Side-chain replacements in a minibinder against YtxJ

The target was YtxJ, a redox-active protein of the bacillithiol system from Bacteroidota, possibly represented here by a single domain. The starting binder was a helical miniprotein of 85 residues.

Target sequence: MKFLKSFFSKQEGEIATSELDWVQLTTEEQLSILDDASALHPQLIYKHSTQCGISSVILRNFSSKEGHPESGINYFVLDLLRYRNLSNAIAEKYGVTHQSPQILIIKDGLIVAHASHSGILEMDINEFA

Starting binder: MTLKELIKKKIELLEKMKDNPDDPYDGYEDNVDDLIEKSDEVKEQGKSYAELFLKKYKEFEEHAEEYGGNYKQLEIDALEDMLKE

This is the structural model for those sequences.
Amino acid sequence: MKFLKSFFSKQEGEIATSELDWVQLTTEEQLSILDDASALHPQLIYKHSTQCGISSVILRNFSSKEGHPESGINYFVLDLLRYRNLSNAIAEKYGVTHQSPQILIIKDGLIVAHASHSGILEMDINEFA
Amino acid sequence: MTLKELIKKKIELLEKMKDNPDDPYDGYEDNVDDLIEKSDEVKEQGKSYAELFLKKYKEFEEHAEEYGGNYKQLEIDALEDMLKE
């Protein structure tokens, strides 16, 4: 989450934007827990690549944009370079071809929305809360 | 290192990855994005540089079909277009 911390430091003095409470997704146990929790609240996974400069830009813009619910959704970020097995497990589990960057929204154990590249910024997350 | 030199380095790394565009696990030993973030020029132009890059990327993305799913080449072309400025 180094990028997000640096971004907020540079934005000091601007109107306070909502800070998304990003949880790092690093284990299959976390994936199982979020899948179960999706029966109560939608779960969002952002697949992030540090090899892809646009992924960092999109993550920053996504985090600071409007259209995020105050509560009732959990946000996860996955480092694709460090956790390739987990990225593959997600694609297999939910039946969505891997893209980078990509978001997936899971509800009731099923994919209900996904977007990739700049399309990530077009999604209204409030529709899923 | 100047911003243009950092952009050229980013392009070089992306060119190395083009041979395997769908492999997110290709080694990335040089944290160019960290170097860009820490450069004096980006500190003065940070938000505006990122906005220009996203704008260029979106312009090229309108032609994504012409790239056949090769988003690495798309990003390279957007970065090269930024070097012309």
């Amino acid at each position: 989450m180094k990028f997000l911390k640096s971004f907020f430091s540079k934005q000091e003095g601007e109107i306070a934007t909502s800070e998304l409470d990003w949880v790092q997704l690093t284990t299959e146990e976390q994936l199982s827990i979020l899948d179960d929790a999706s029966a109560l609240h939608p779960q969002l996974i952002y697949k992030h690549s540090t090899q892809c400069g646009i992924s960092s830009v999109i993550l920053r813009n996504f985090s600071s944009k409007e259209g995020h619910p105050e509560s009732g959704i959990n946000y996860f970020v996955l480092d694709l370079l460090r956790y390739r097995n987990l990225s593959n497990a997600i694609a297999e589990k939910y039946g969505v071809t891997h893209q980078s960057p990509q978001i997936l929204i899971i509800k009731d154990g099923l994919i209900v929305a996904h977007a990739s590249h700049s399309g990530i910024l077009e999604m209204d997350i409030n529709e899923f809360a | 290192m100047t911003l243009k030199e950092l952009i050229k380095k980013k392009i070089e790394l992306l060119e190395k990855m083009k041979d395997n565009p769908d492999d997110p696990y290709d080694g990335y030993e040089d944290n160019v994005d960290d170097l860009i973030e820490k450069s004096d020029e980006v500190k003065e132009q940070g938000k505006s540089y990122a906005e220009l890059f996203l704008k260029k990327y979106k312009e090229f993305e309108e032609h994504a079909e012409e790239y056949g799913g090769n988003y690495k080449q798309l990003e390279i072309d957007a970065l090269e277009d930024m070097l012309k400025e």

The target's site included a loop from Thr50 to Gly53, the following helix carrying Ile54, Ser56, Val57, Arg60 and Asn61, and a patch around His117, Ser118 and Leu121. All structures and binding changes described here were computed, and none was measured. Each candidate was built on, and compared with, the best design so far, called the reference.

1. E29L replaced a glutamate in the binder's second helix that had no steady contact with the target. Against the reference, it likely won on binding. Leu29 packed against target Gln51 and Cys52, and the pose shifted, adding hydrogen bonds from binder Lys10 to the target's Gly53 backbone and from the binder's Asp23 backbone to target Gln51. Binder Leu54 also reached target Ile54. A nonpolar side chain probably settled against this loop more easily than a charge that prefers water. E29L was carried forward.

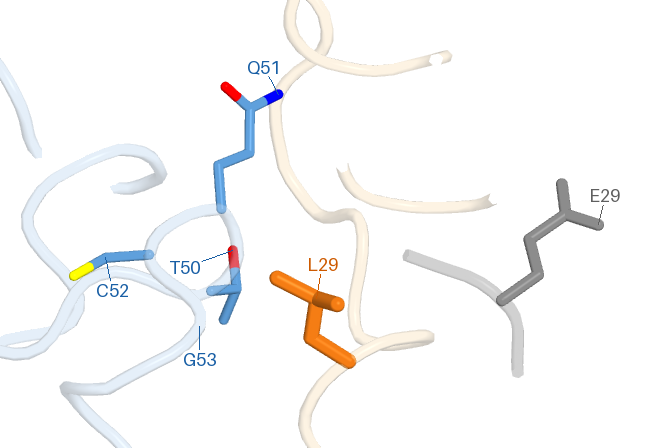
E29L beside target Thr50 to Gly53, with the old side chain gray, the new one orange and target residues blue. Here and below, any dashes link polar atoms that lie close in one sampled model; the description keeps to bonds found in a majority of the models.

2. E51N changed a glutamate in the binder's fourth helix, also without a steady target contact. In the prediction, it seemed binding-neutral. Asn51 only grazed target Asn61, presumably too lightly to matter. The reference stayed as it was.

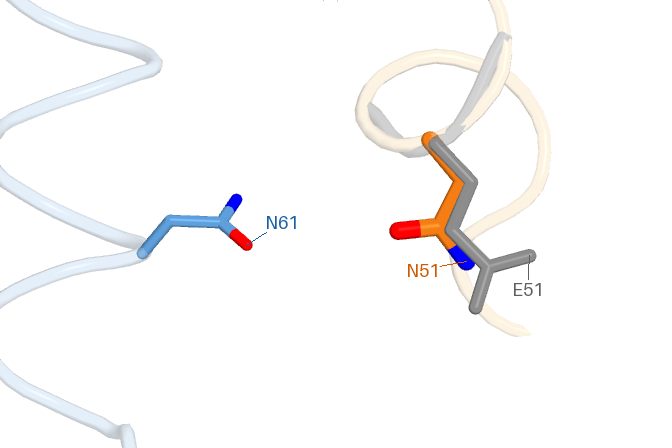
E51N near target Asn61.

3. D26F put an aromatic ring in place of a binder loop aspartate that brushed target Thr50. With it in the sequence, predicted affinity was lower. Phe26 packed against target Thr50, Gln51 and Leu81, and binder Lys58 gained a salt bridge to target Glu122. However, binder Lys10 lost its hold on target Gly53, and the binder's Asp23 backbone lost its bond to Gln51. The new packing apparently cost more along the target loop than it returned, and D26F was dropped.

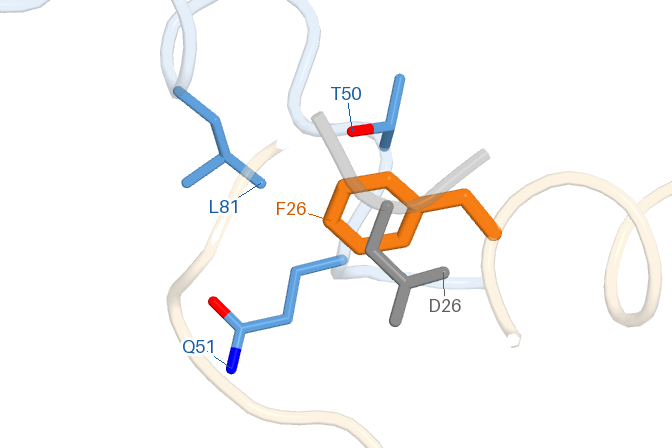
D26F with target Thr50, Gln51 and Leu81.

4. K72W replaced a lysine in the binder's fifth helix that hydrogen-bonded to the backbone of target Gln51. The binder came out likely looser than the reference. Trp72 lay against target Ile54 and His117 in a different pose. Trading a flexible hydrogen-bond donor for a bulky ring may have cost the binder its seat on the loop. Lys72 was retained.

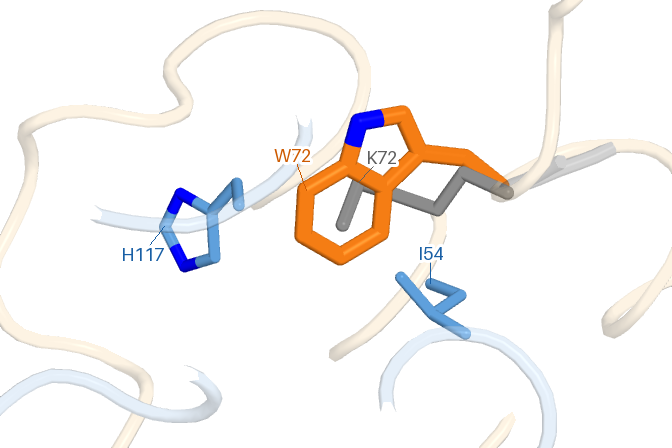
K72W with target Ile54 and His117.

5. N31K added a positive charge to the binder's second helix, where the asparagine had no lasting target contact. This variant was expected to bind the target about as before. Lys31 found no partner either, which probably explained the tie, and it was not kept.

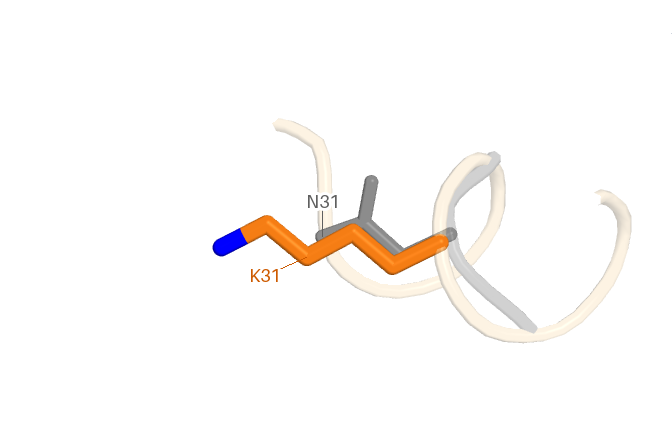
N31K, with no target residue close enough to draw.

6. F53L, Y71I and E75Y came together. Binder Phe53 had packed against target Gly53, Ile54 and Val57, and binder Tyr71 against target His117. Binder Glu75 had rested on target Cys52 and Gly53, hydrogen-bonding to the latter's backbone. Predicted binding was greatly diminished, and no reliable pose emerged. Two aromatic contacts and a hydrogen bond had been disturbed at once, so no single replacement could be blamed. All three were discarded.

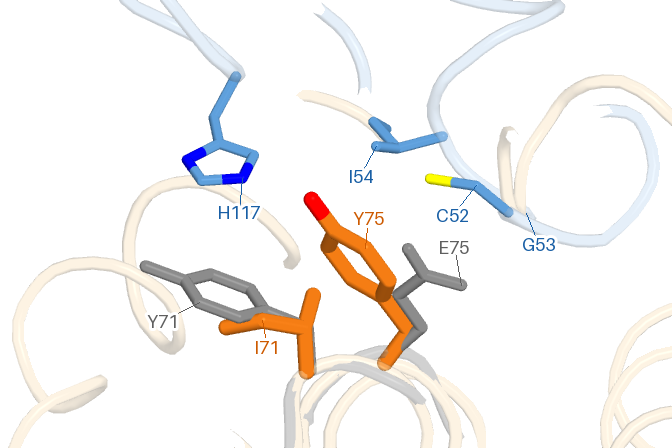
E75Y and Y71I laid onto the earlier pose, with target Cys52, Gly53, Ile54 and His117.

7. Y57E replaced a tyrosine in the binder's fourth helix that packed against target Ile54, His117 and Ser118. Against the reference, it likely lost on binding by a wide margin. The binder could no longer be placed with confidence. The ring had probably covered the nonpolar Ile54 side chain in a way that a smaller, charged glutamate could not. Tyr57 stayed.

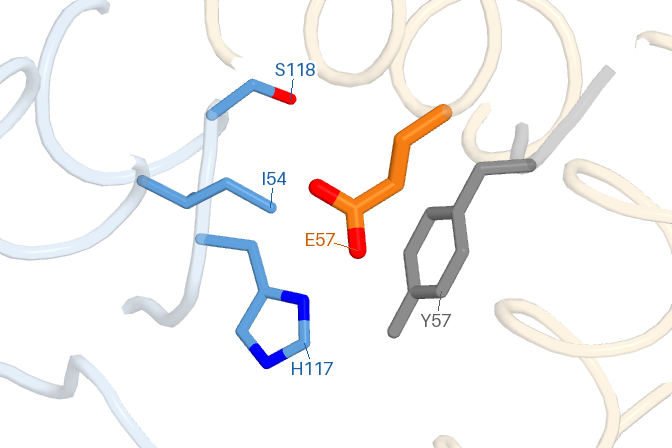
Y57E with target Ile54, His117 and Ser118.

8. L29F, Y49E and Y57K were combined. Binder Leu29 had packed against target Gln51 and Cys52, binder Tyr49 had skimmed target Val57, and binder Tyr57 had covered target Ile54, His117 and Ser118. The set seemed to hurt predicted binding badly, leaving no trustworthy pose, and was rejected. Losing the Tyr57 ring again might have been enough, though the other two replacements could also have contributed.

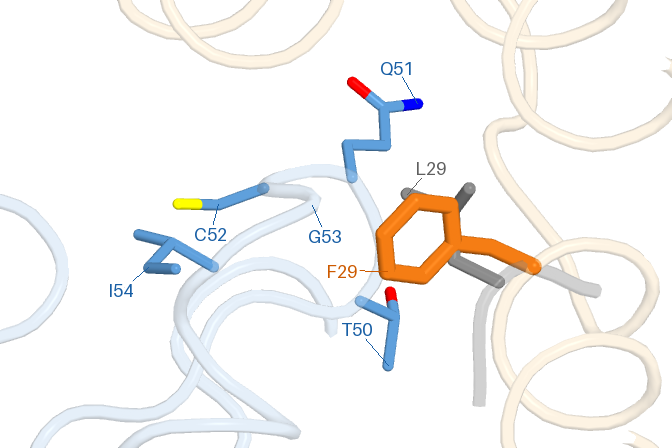
L29F laid onto the earlier pose, with target Thr50 to Ile54.

9. A50G and E51N in the binder's fourth helix were joined by D81S in its fifth. Ala50 had only grazed target Val57, while Glu51 and Asp81 had no steady contacts. With all three in place, predicted affinity was higher. Gly50 still just brushed Val57, Asn51 brushed target Asn61, and Ser81 had no steady partner, while the bond from the binder's Asp23 backbone to target Gln51 disappeared. These contacts did not explain the gain. E51N alone had tied, which pointed to the other replacements or to the combination. All three entered the reference.

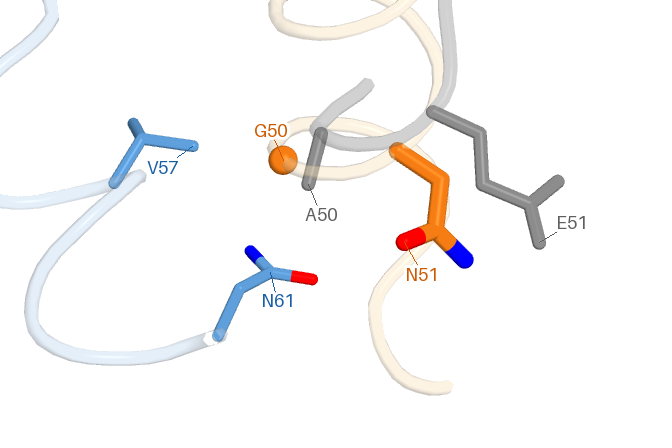
A50G and E51N with target Val57 and Asn61.

10. K47Q, E61T and E75T were made together. Binder Lys47, in a loop, had no steady contact, binder Glu61 hydrogen-bonded to target Ser118, and binder Glu75 lay on target Cys52 and Gly53, bonded to the Gly53 backbone. The result was likely far looser than the reference, with no dependable pose. Threonine may have been too short to reach either glutamate's partner, though the effects were not separated. None was kept.

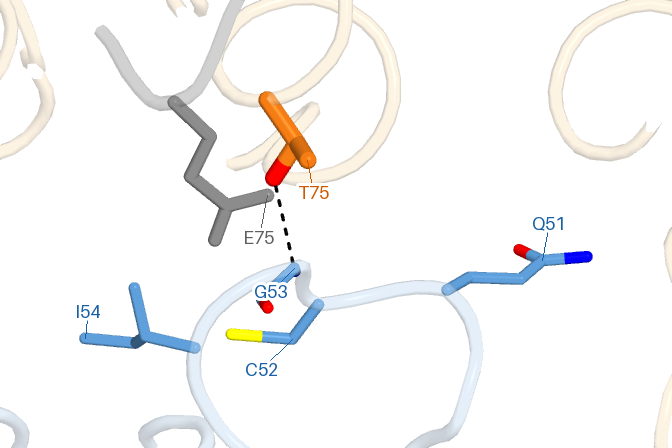
E75T with target Gln51 to Ile54.

11. E62K reversed a charge in the binder's fourth helix, at a position without steady target contact. The variant was predicted to bind much as before. Lys62 also stayed clear of the target, so charge here seemed to matter little, in contrast to the engaged role of its neighbor Glu61. The reference was unchanged.

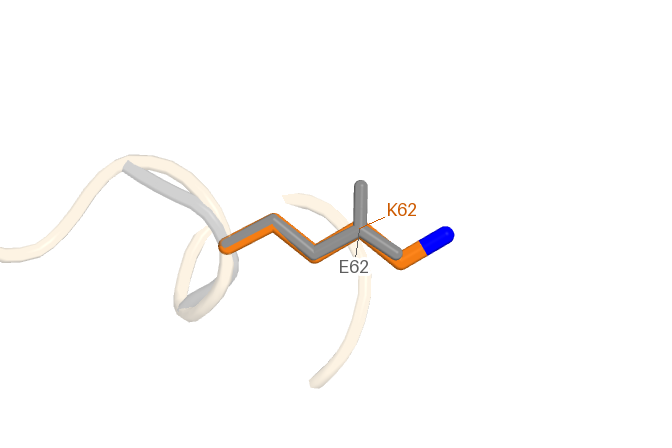
E62K, with no target residue within drawing range.

12. E75Y was next examined alone, replacing the binder glutamate that sat against target Cys52 and Gly53 and bonded to the Gly53 backbone. Computed binding was sharply diminished, and no convincing pose remained. This replacement was therefore damaging even without its companions from candidate 6. A carboxylate accepts hydrogen bonds well from backbone NH groups, and a bulky tyrosine probably could not reproduce that fit. Glu75 stayed.

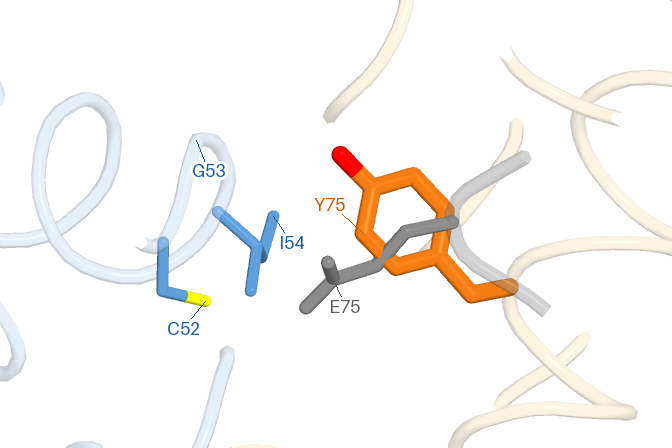
E75Y with target Cys52, Gly53 and Ile54.

13. D30S, D33A and F53N formed the next candidate. In the binder's second helix, Asp30 had hydrogen-bonded to target His48 and packed against Thr50, while Asp33 bonded to target Ser56. Binder Phe53 had covered target Gly53, Ile54 and Val57. Against the reference, the trio likely lost heavily on binding, and its pose could not be established. Shortening both aspartates and putting a polar amide on a nonpolar patch were all plausible causes. The set was dropped.

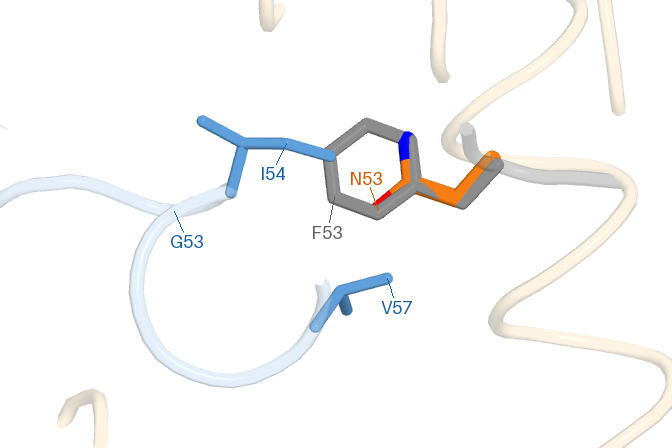
F53N laid onto the earlier pose, with target Gly53, Ile54 and Val57.

14. Y49F removed the hydroxyl from a tyrosine in the binder's fourth helix that only skimmed target Val57. In the prediction, it seemed to help binding greatly. Phe49 had no steady target contact, but the pose shifted. The backbones of binder Asn20 and Pro21 gained hydrogen bonds to target Gln51, and binder Asp22 formed a salt bridge with target Arg84. The binder gave up its Asp30 bond to His48, its Asp33 bond to Ser56 and its Glu37 packing against Arg60. The benefit was probably indirect, perhaps from altered packing within the binder that brought its loop onto the target. Y49F was carried forward.

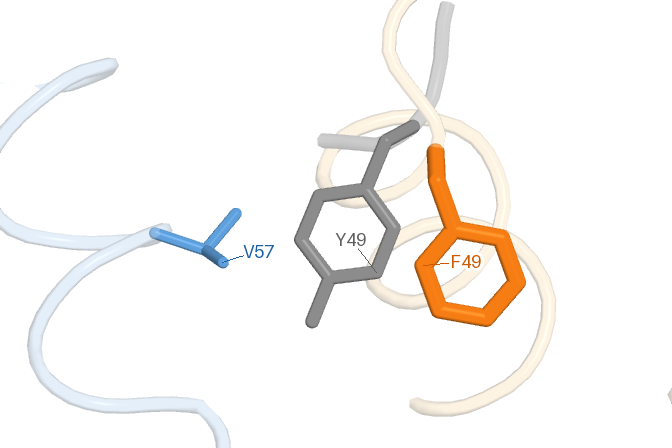
Y49F near target Val57.

15. D30L, E61V and E75K replaced three acidic binder residues. Asp30 by now hydrogen-bonded to target Ser56, Glu61 to target Ser118, and Glu75 to the backbone of target Gly53 and Ile54. With these in the sequence, predicted affinity was far lower, and no credible pose was found. None of the new side chains could accept a hydrogen bond, a likely reason, although their individual shares were unknown. The reference stood.

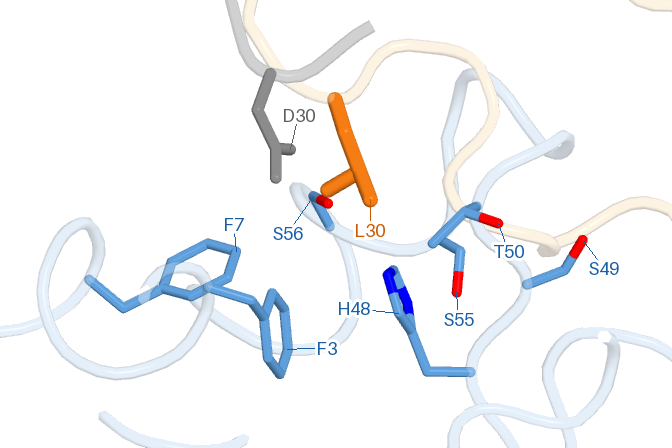
D30L laid onto the earlier pose, with target residues including His48, Thr50 and Ser56.

16. M17L, Y57V and E75R came as a set. Met17, in the binder's first helix, had packed against target Gln51, binder Tyr57 had packed against target Ile54, and binder Glu75 had bonded to the target's Gly53 and Ile54 backbone. The binder was likely much looser than the reference. In a shifted pose, Leu17 and Val57 had no steady contacts, while Arg75 packed against target Ile54 and hydrogen-bonded to His117. Binder Lys10 lost target Gly53, and binder Asn20 lost its bond to Gln51. The arginine's new contacts apparently could not offset the combined losses, and the set was rejected.

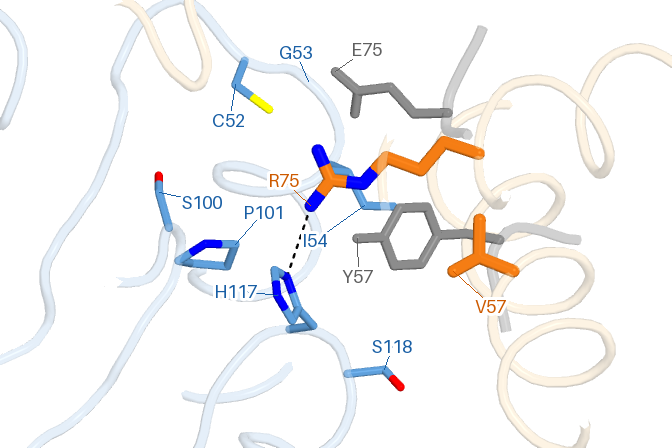
E75R and Y57V with target residues including Gly53, Ile54, His117 and Ser118.

The best design overall was candidate 14, carrying E29L, Y49F, A50G, E51N and D81S. It was predicted to bind far better than the start, with a confidently modelled interface.

Final binder: MTLKELIKKKIELLEKMKDNPDDPYDGYLDNVDDLIEKSDEVKEQGKSFGNLFLKKYKEFEEHAEEYGGNYKQLEIDALESMLKE

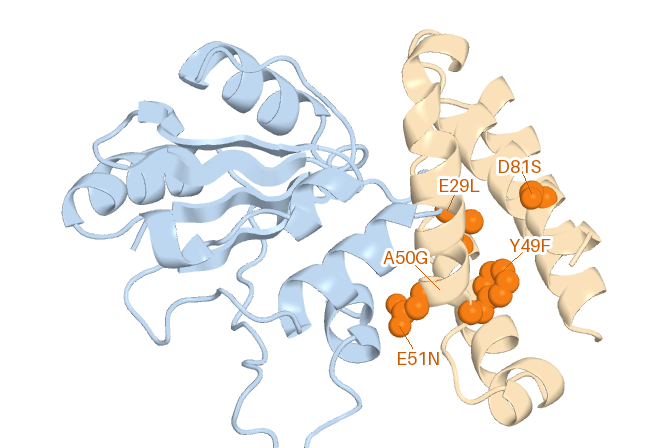
The final complex, with the target pale blue, the binder pale orange and side chains that differ from the start as orange spheres.

The predictions favored a binder that held the target's Thr50 to Gly53 loop with hydrogen bonds and close packing. On the binder, that meant glutamate at 75 against the Gly53 and Ile54 backbone, lysines at 10 and 72, and leucine at 29 against Gln51 and Cys52. The binder loop from Asn20 to Pro24 added backbone hydrogen bonds, with Asp22 reaching target Arg84. Target Ile54 appeared to want nonpolar cover, supplied by binder Tyr57, Phe53 and Leu54, and the hydroxyl-free Phe49 was favored despite lacking steady contact itself.

Binder Asp30 and Glu61 bonded to target Ser56 and Ser118, and binder Tyr71 packed against His117. These looked worth preserving, as did Phe53, though all were changed only in groups. The predictions argued against losing the ring at binder position 57 or the carboxylate at 75, and against phenylalanine at 26 or tryptophan at 72, even where they made new contacts. Lysine at the noncontacting positions 31 and 62 made little predicted difference.